Substitutions in a nanobody against a bacterial aminomethyltransferase

The target is aminomethyltransferase from a Tissierellia bacterium, possibly a single domain of it: MAQKSGGLKRKIVGFELLDKRISRHGYEVYSENEKIGIVTTGYQSPTLQKSIGLALIDAQYAALGNEIYIDIRNKKVPAKIVSRSFYKK

The starting binder is a nanobody, numbered sequentially like the target: EVQLVESGGGVVQPGGSLRLSCAASGSISSAEFMAWYRQAPGKQRELVALIDSDGDTDSADSVKGRFTISRVNAKDTVYLQMNSLRPEDTALYYCYMLRFVGDDEDQYWGQGTLVTVSS

Predicted complex (target, then binder):
């Protein structure tokens, strides 16, 4: 198993779930079998009709369109990284 | 162990302003994410505003243009300036800090400060 201690910069990204489930703050984010981050918020967007959120994840996984997984009650639910621009300054 | 203590909550009329403070008992310079959440009775706790380690900020659409988060690392303090307050902003407001030690996350919550916007 490749060991990687922390030290990589992390980024806040937006994500859309490919599922009706809602992510919550504190849920874990995975790439394949590796935990890469934590959900910071999630909700159902009535405008987009999608389950969306923000997560703080290892920057190496943060490319727009990249597939990630949110662990929701022991089920790895697929999500796609999107711009966090829906959380405007 | 870091403790977060919020202050500045109170009762205010609609259209009013409040400034919340979150004092940390230790350094916040290593925090990768600091934020304010709020929880109204019967609702889920929701993210209101965030600030990352680079000082970039975001806020929820419901408070956009009205609430501003800031952090002063030298004082180990995070602020939330709340303007144009509305009755729907009534909630318990929590300060939150997330930092990593290697791959392990450390999460810290304050006990909350109550904001009541009377109609």
């Amino acid at each position: 198993m490749a060991q990687k201690s922390g030290g990589l910069k992390r980024k806040i990204v937006g994500f859309e779930l490919l599922d009706k489930r809602i992510s919550r703050h504190g849920y874990e984010v995975y790439s394949e079998n590796e935990k890469i981050g934590i959900v910071t918020t999630g909700y159902q967007s009535p405008t987009l009709q999608k389950s969306i959120g923000l997560a703080l994840i290892d920057a190496q996984y943060a490319a727009l369109g990249n597939e990630i997984y949110i662990d929701i009650r022991n089920k790895k639910v697929p999500a796609k990284i999107v711009s966090r621009s829906f959380y405007k300054k | 162990e870091v403790q977060l203590v919020e202050s500045g909550g109170g009762v205010v009329q609609p259209g009013g302003s409040l400034r919340l403070s979150c004092a940390a008992s230790g350094s916040i310079s290593s925090a990768e994410f600091m934020a304010w959440y709020r929880q109204a009775p019967g609702k889920q706790r929701e993210l209101v505003a965030l600030i990352d380690s680079d000082g970039d900020t975001d806020s929820a659409d419901s408070v956009k243009g009205r609430f501003t988060i800031s952090r002063v690392n030298a004082k180990d303090t995070v602020y939330l300036q709340m303007n144009s307050l509305r009755p729907e902003d009534t909630a318990l407001y929590y300060c939150y800090m997330l930092r990593f030690v290697g791959d392990d996350e450390d999460q810290y919550w304050g006990q909350g400060t109550l904001v009541t916007v009377s109609s």

All structures and binding outcomes here are computed, not measured.

Mutant 1 carries Leu50Phe in the binder's CDR2 and Leu98Ile in CDR3. The modelled interface improves. Leu50 only grazes target Leu54, whereas Phe50 rests against target Ile12 and Arg84. Position 98 meets target Leu56 with either side chain, and binder Lys64 loses target Lys88. The larger ring plausibly fills nonpolar space, though its effect is not isolated. This mutant becomes the incumbent.

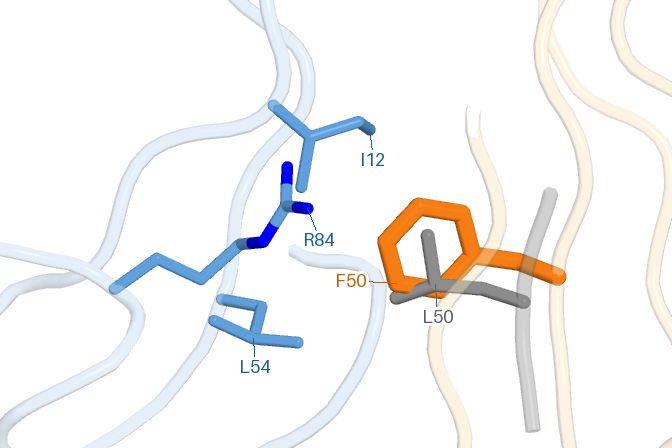
Leu50Phe beside target Ile12, Leu54 and Arg84, with the old side chain gray, the new one orange and target residues blue. Each close-up shows one of several predicted models, with close polar atoms joined by dashes; the text counts only contacts that most of the models share.

Mutant 2 combines Phe33Leu in CDR1 with Asp52Glu, Phe100Tyr and Glu105Asp. Predicted affinity falls. Glu52 gains salt bridges to target Lys11 and Arg84, and Asp105 gains one to target Arg10. However, positions 33, 100 and 105 lose target Thr40, Leu56 and Ile38, respectively. The added charge pairs apparently do not repay the lost packing against the target's strands. The incumbent stays.

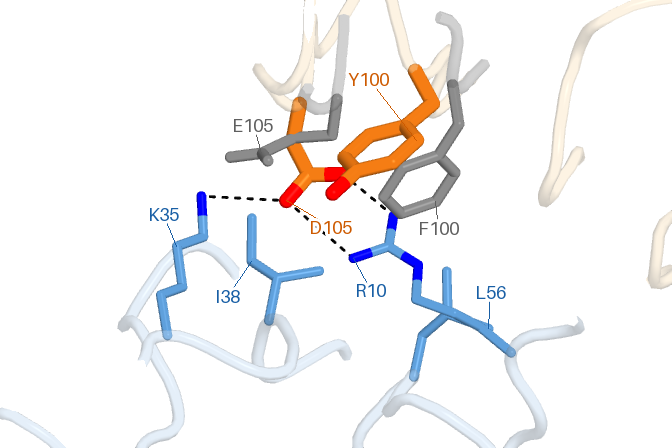
Glu105Asp and Phe100Tyr with target Arg10, Lys35, Ile38 and Leu56.

Mutant 3, Glu32Trp in CDR1 with Phe100Trp in CDR3, is a far poorer predicted binder and is dropped. Trp32 spreads over target Leu8, Lys9 and Arg10, and Trp100 adds target Gly37. The salt bridge from Glu32 to target Arg10 is gone, however, which suggests that extra bulk cannot replace that charge pair.

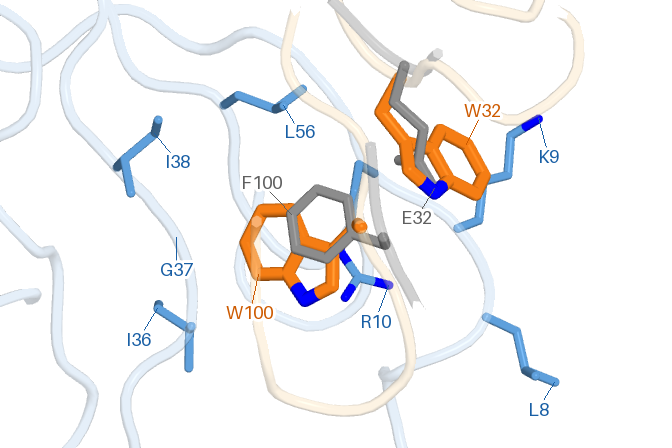
Phe100Trp and Glu32Trp near target Leu8, Lys9, Arg10, Gly37 and Leu56.

Mutant 4 makes Asp56Ser, Asp58Ser and Ser59Trp in CDR2, plus Asp103Gly in CDR3. Predicted affinity rises. Both CDR2 aspartates give up salt bridges to target Arg84, though Ser58 hydrogen-bonds to it. Trp59 brushes target Tyr87 and Lys88, while position 103 stays peripheral. The pose shifts, bringing Phe50 against target Leu54 and giving framework Leu47 packing and a backbone hydrogen bond with target Tyr87. This closer seating may outweigh the lost charges. All four substitutions enter the incumbent.

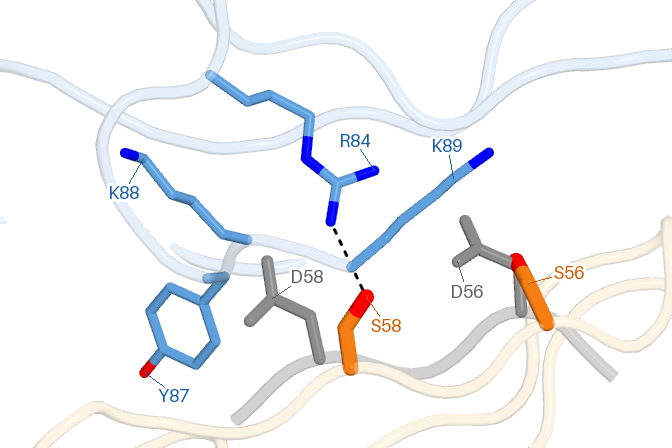
Asp58Ser and Asp56Ser with target Arg84, Tyr87, Lys88 and Lys89.

Mutant 5 introduces Asp52Met, Ser58Val, Trp59Ser and Ile98Leu. The modelled interface deteriorates sharply, so the incumbent stands. Met52 reaches target Leu56, but Val58 has no hydroxyl to bond with target Arg84, and Ser59 makes no lasting contact. Leu98 moves from target Leu56 to Ile38. Binder Leu47 and Phe50 also lose their packing with target Tyr87 and Leu54, suggesting a looser fit.

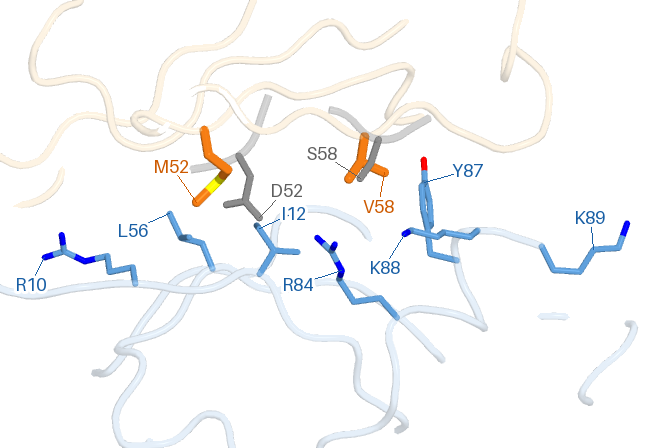
Asp52Met and Ser58Val near target Ile12, Leu56, Arg84 and Tyr87.

In mutant 6, Glu32Gln, Phe33Trp, Tyr96Ile and Val101Phe are together expected to hurt badly, and none is kept. The binder cannot be placed reliably, so only the old contacts offer clues. Gln32 lacks the charge that paired with target Arg10, and Trp33 may be too large for the spot Phe33 occupies on target Ile12 and Thr40. CDR3 positions 96 and 101 had little or no contact.

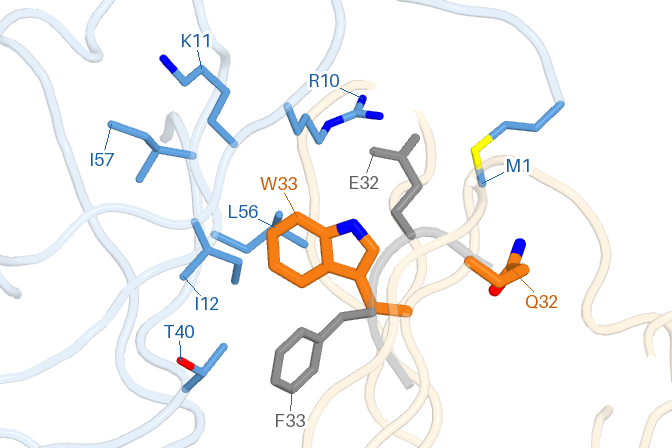
Phe33Trp and Glu32Gln, overlaid on the incumbent's pose, with target Arg10, Ile12 and Thr40.

Mutant 7 has Ser56Gly, Ser58Tyr, Tyr96Asn and Val101Ala. The set is predicted to be very damaging and is discarded. No dependable binding mode emerges. Of the replaced residues, only Ser58 had a firm contact, its hydrogen bond to target Arg84. A tyrosine may crowd that site, though the other substitutions could also contribute.

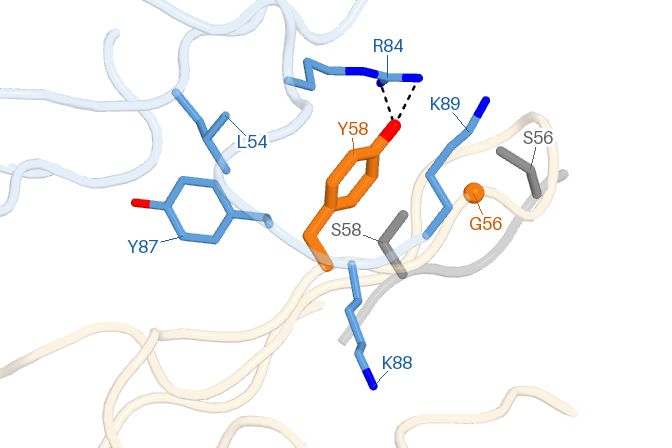
Ser58Tyr and Ser56Gly near target Arg84, Tyr87, Lys88 and Lys89.

Mutant 8 pairs Phe50Ile with Phe100Trp. Predicted affinity falls steeply, and the incumbent is retained. The new complex is too uncertain to read. In the incumbent, Phe50 spans target Ile12, Leu54 and Tyr87, a patch that the shorter, branched isoleucine probably cannot cover. Trp100 also enlarges a ring already fitted against target Arg10 and Leu56.

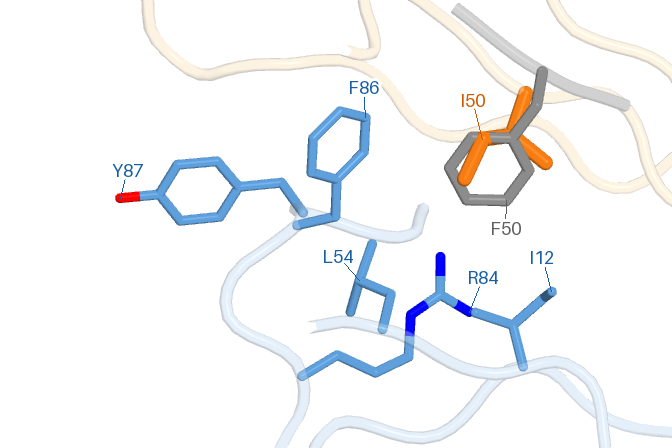
Phe50Ile among target Ile12, Leu54, Arg84, Phe86 and Tyr87.

With Glu32Trp and Phe50Gln, mutant 9 is a much poorer predicted binder and is set aside. Its position on the target is unresolved. It removes the acid facing target Arg10 and puts a polar amide where the ring covered target Ile12, Leu54 and Tyr87. Either could be costly.

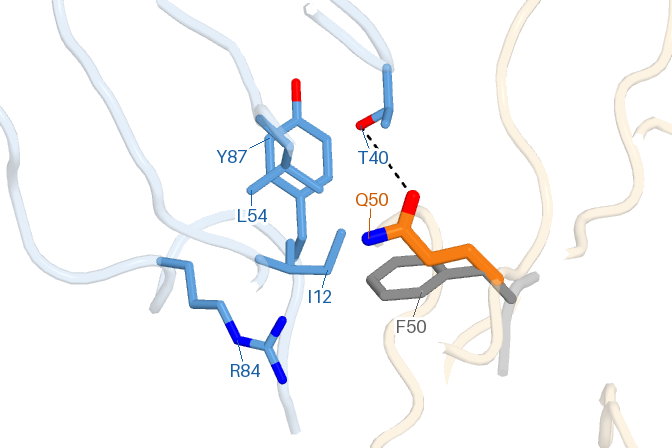
Phe50Gln with target Ile12, Thr40, Leu54, Arg84 and Tyr87.

Mutant 10 brings Phe33Met, Asp54Glu, Ser58Asp and Glu105Asp. The modelled interface deteriorates greatly, and the incumbent holds. Met33 preserves the old contacts, Asp58 pairs with target Arg84, and Asp105 trades target Ile38 for a salt bridge to target Arg10. Glu54 loses the salt bridge to target Lys89. As the pose shifts, Glu32 loses its charge pairing with target Arg10, Leu47 its hydrogen bond to target Tyr87, and Phe50 its contact with that tyrosine. The new acids seem not to compensate.

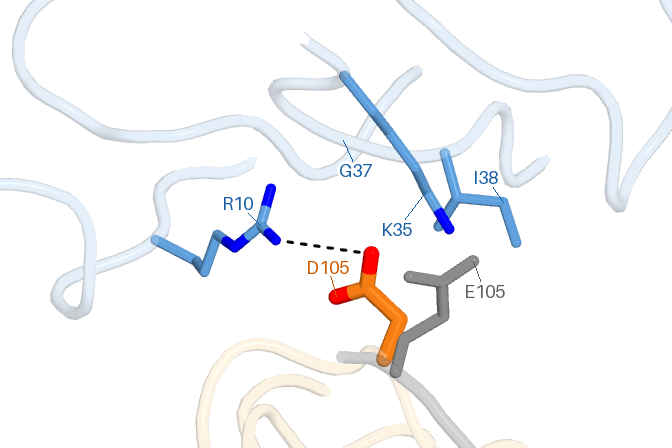
Glu105Asp beside target Arg10, Lys35, Gly37 and Ile38.

Mutant 11 joins Asp52Glu in CDR2 to Arg99Glu, Asp106His and Gln107Asn in CDR3. These are predicted to be advantageous and are carried forward. Glu52, one methylene longer, keeps target Ile12 and adds a salt bridge to target Arg84. Positions 99 and 106 have no stable contact before or after, and Asn107 draws back from target Ile38. An unfavorable approach between binder Glu105 and target Glu28 disappears, as does the hydrogen bond from binder Ser53 to the backbone of target Arg10. Glu52 is a plausible contributor, although it also appeared in mutant 2 and is never tested alone.

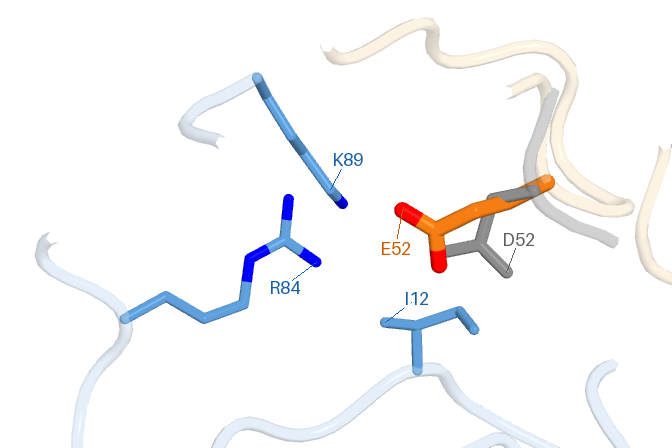
Asp52Glu with target Ile12, Arg84 and Lys89.

Mutant 12, Ser56Lys with Ser58Ala, is expected to hurt and is not adopted. Ser56 lay against target Lys89, whereas Lys56 makes no stable contact, perhaps because like charges repel. Ala58 lacks the hydroxyl that bonded to target Arg84 and the backbone of target Tyr87. Binder Leu47 and Phe50 lose that tyrosine too.

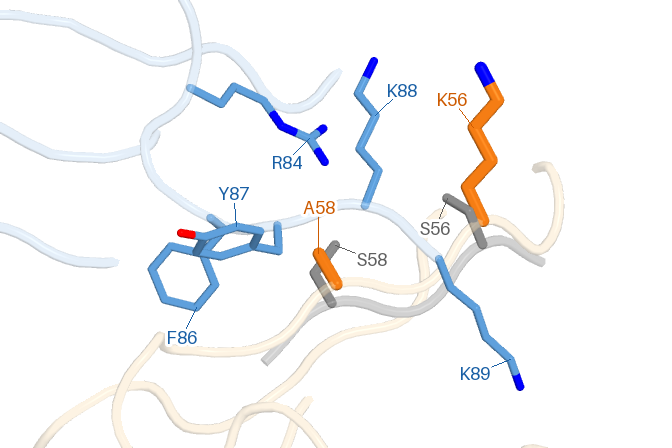
Ser58Ala and Ser56Lys near target Arg84, Phe86, Tyr87, Lys88 and Lys89.

Mutant 13 carries Asp54Glu, Ser56Ala, Ser58Lys and Asn107Phe. Predicted affinity falls a long way, leaving the incumbent in place. No trustworthy pose is available. Lys58 would put a positive charge where serine bonded to target Arg84, and the substitutions at 54 and 56 alter residues that engaged target Lys89. Repulsion from this basic loop is one possible cause.

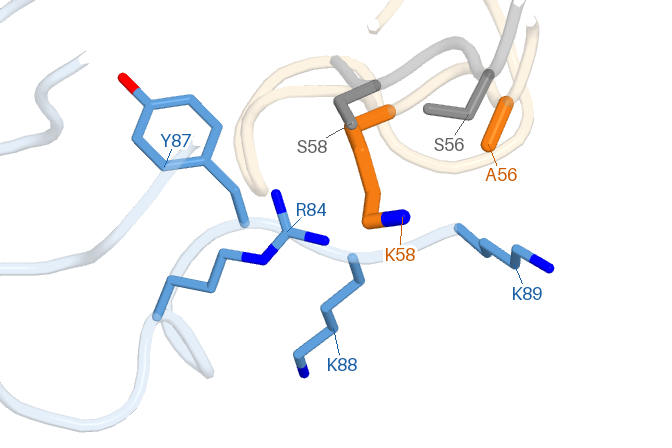
Ser58Lys and Ser56Ala with target Arg84, Tyr87, Lys88 and Lys89.

For mutant 14, with Phe50Leu, Glu52Asp, Ser58Asp and Glu105Pro, the modelled interface deteriorates severely, and nothing is carried over. Asp52 retains the old contacts, and Asp58 replaces the serine's hydrogen bonds with salt bridges to target Arg84 and Lys88. But Leu50 merely skims target Leu54, and Pro105 cannot pair with target Lys35. Framework contacts with target Arg24, His25 and Thr41 are also lost. Again, added charge pairs appear unable to offset lost packing.

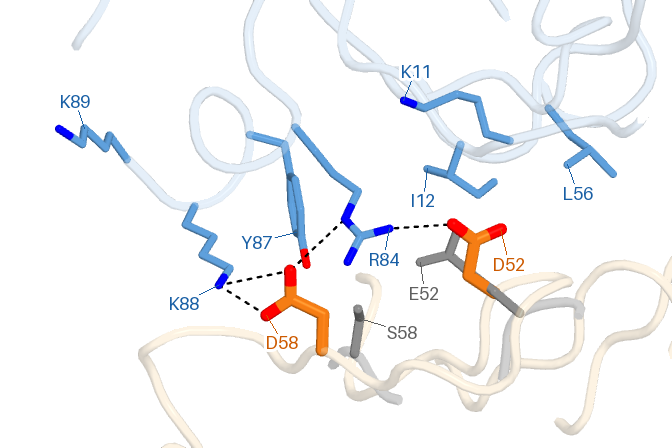
Glu52Asp and Ser58Asp near target Ile12, Arg84, Tyr87 and Lys88.

Mutant 15 reverts two CDR2 positions through Glu52Asp and Trp59Ser. It is a far poorer predicted binder, and the incumbent remains. Asp52 still touches target Ile12 and pairs with target Arg84, while Ser59 loses the tryptophan's contact with target Lys89. An indole lying along a lysine chain may be valuable, but the contacts do not fully explain so large a drop.

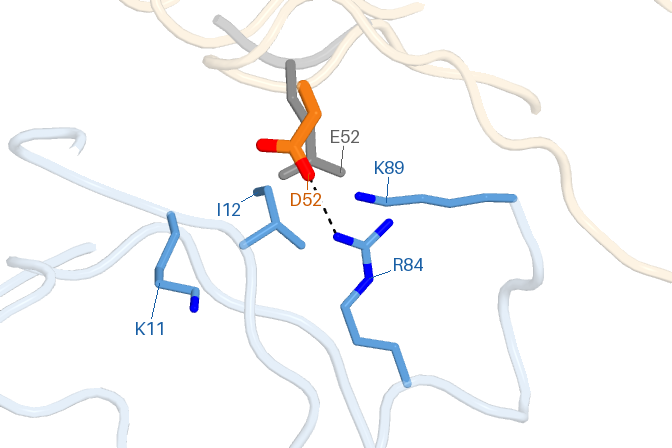
Glu52Asp beside target Lys11, Ile12, Arg84 and Lys89.

Mutant 16 combines Glu32Trp, Glu52Trp, Trp59Leu and Phe100Trp. They are predicted to be highly damaging and are rejected. The binder finds no well-defined placement. The acids that paired with target Arg10 and Arg84 are both replaced by bulky neutral rings, and the indole against target Lys89 is removed, so several losses probably compound.

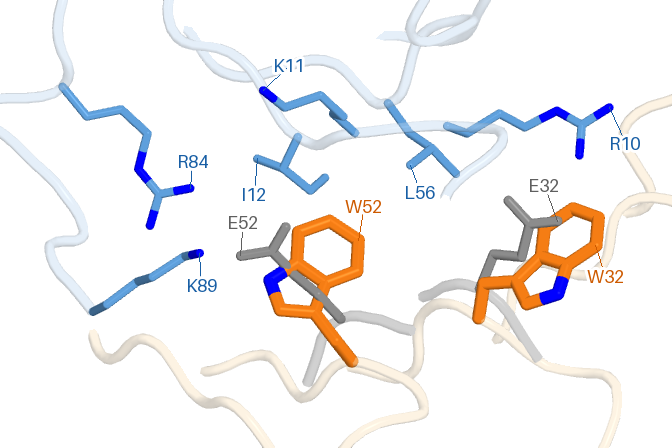
Glu52Trp and Glu32Trp, overlaid on the incumbent's pose, with target Arg10, Ile12, Arg84 and Lys89.

The best design is mutant 11, which includes the substitutions of mutants 1 and 4. It is a far better predicted binder than the start, with a confidently modelled interface: EVQLVESGGGVVQPGGSLRLSCAASGSISSAEFMAWYRQAPGKQRELVAFIESDGSTSWADSVKGRFTISRVNAKDTVYLQMNSLRPEDTALYYCYMIEFVGGDEHNYWGQGTLVTVSS

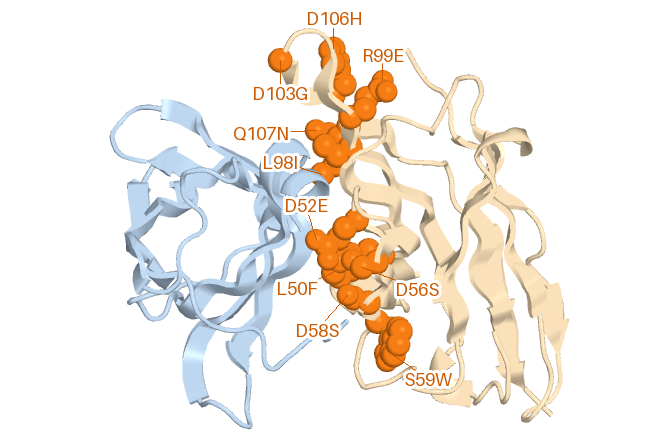
The final complex, target pale blue and binder pale orange, with side chains that differ from the start as orange spheres.

The predictions favor a binder that covers the target's nonpolar strand residues and places acids against the surrounding basic ones, although substitutions made in groups leave individual credit uncertain. On the strands, they favor phenylalanine at binder position 50 over target Ile12 and Leu54, reaching loop residue Tyr87, and at 33 over target Ile12 and Thr40. Binder Ile98 and Phe100 cover target Leu56. The favored acids are binder Glu32, Glu52, Asp54 and Glu105, facing target Arg10, Arg84, Lys89 and Lys35, respectively.

Along the target's C-terminal loop, the models prefer a small hydroxyl at binder position 58, bonding to target Arg84 and the Tyr87 backbone, with binder Ser56 and Trp59 against target Lys89. The framework contributes too, with Leu47 and Ala60 on target Tyr87, Gln44 on target Arg24, and Tyr37, Arg45 and Trp109 on target His25.

The predictions disfavor designs that shrink binder Phe50, neutralize Glu32, replace Ser58 or Trp59, put tryptophan at 32 or 100, or bring lysine near the target's basic loop. They also disfavor gaining salt bridges at the expense of packing on the strands or on target Tyr87.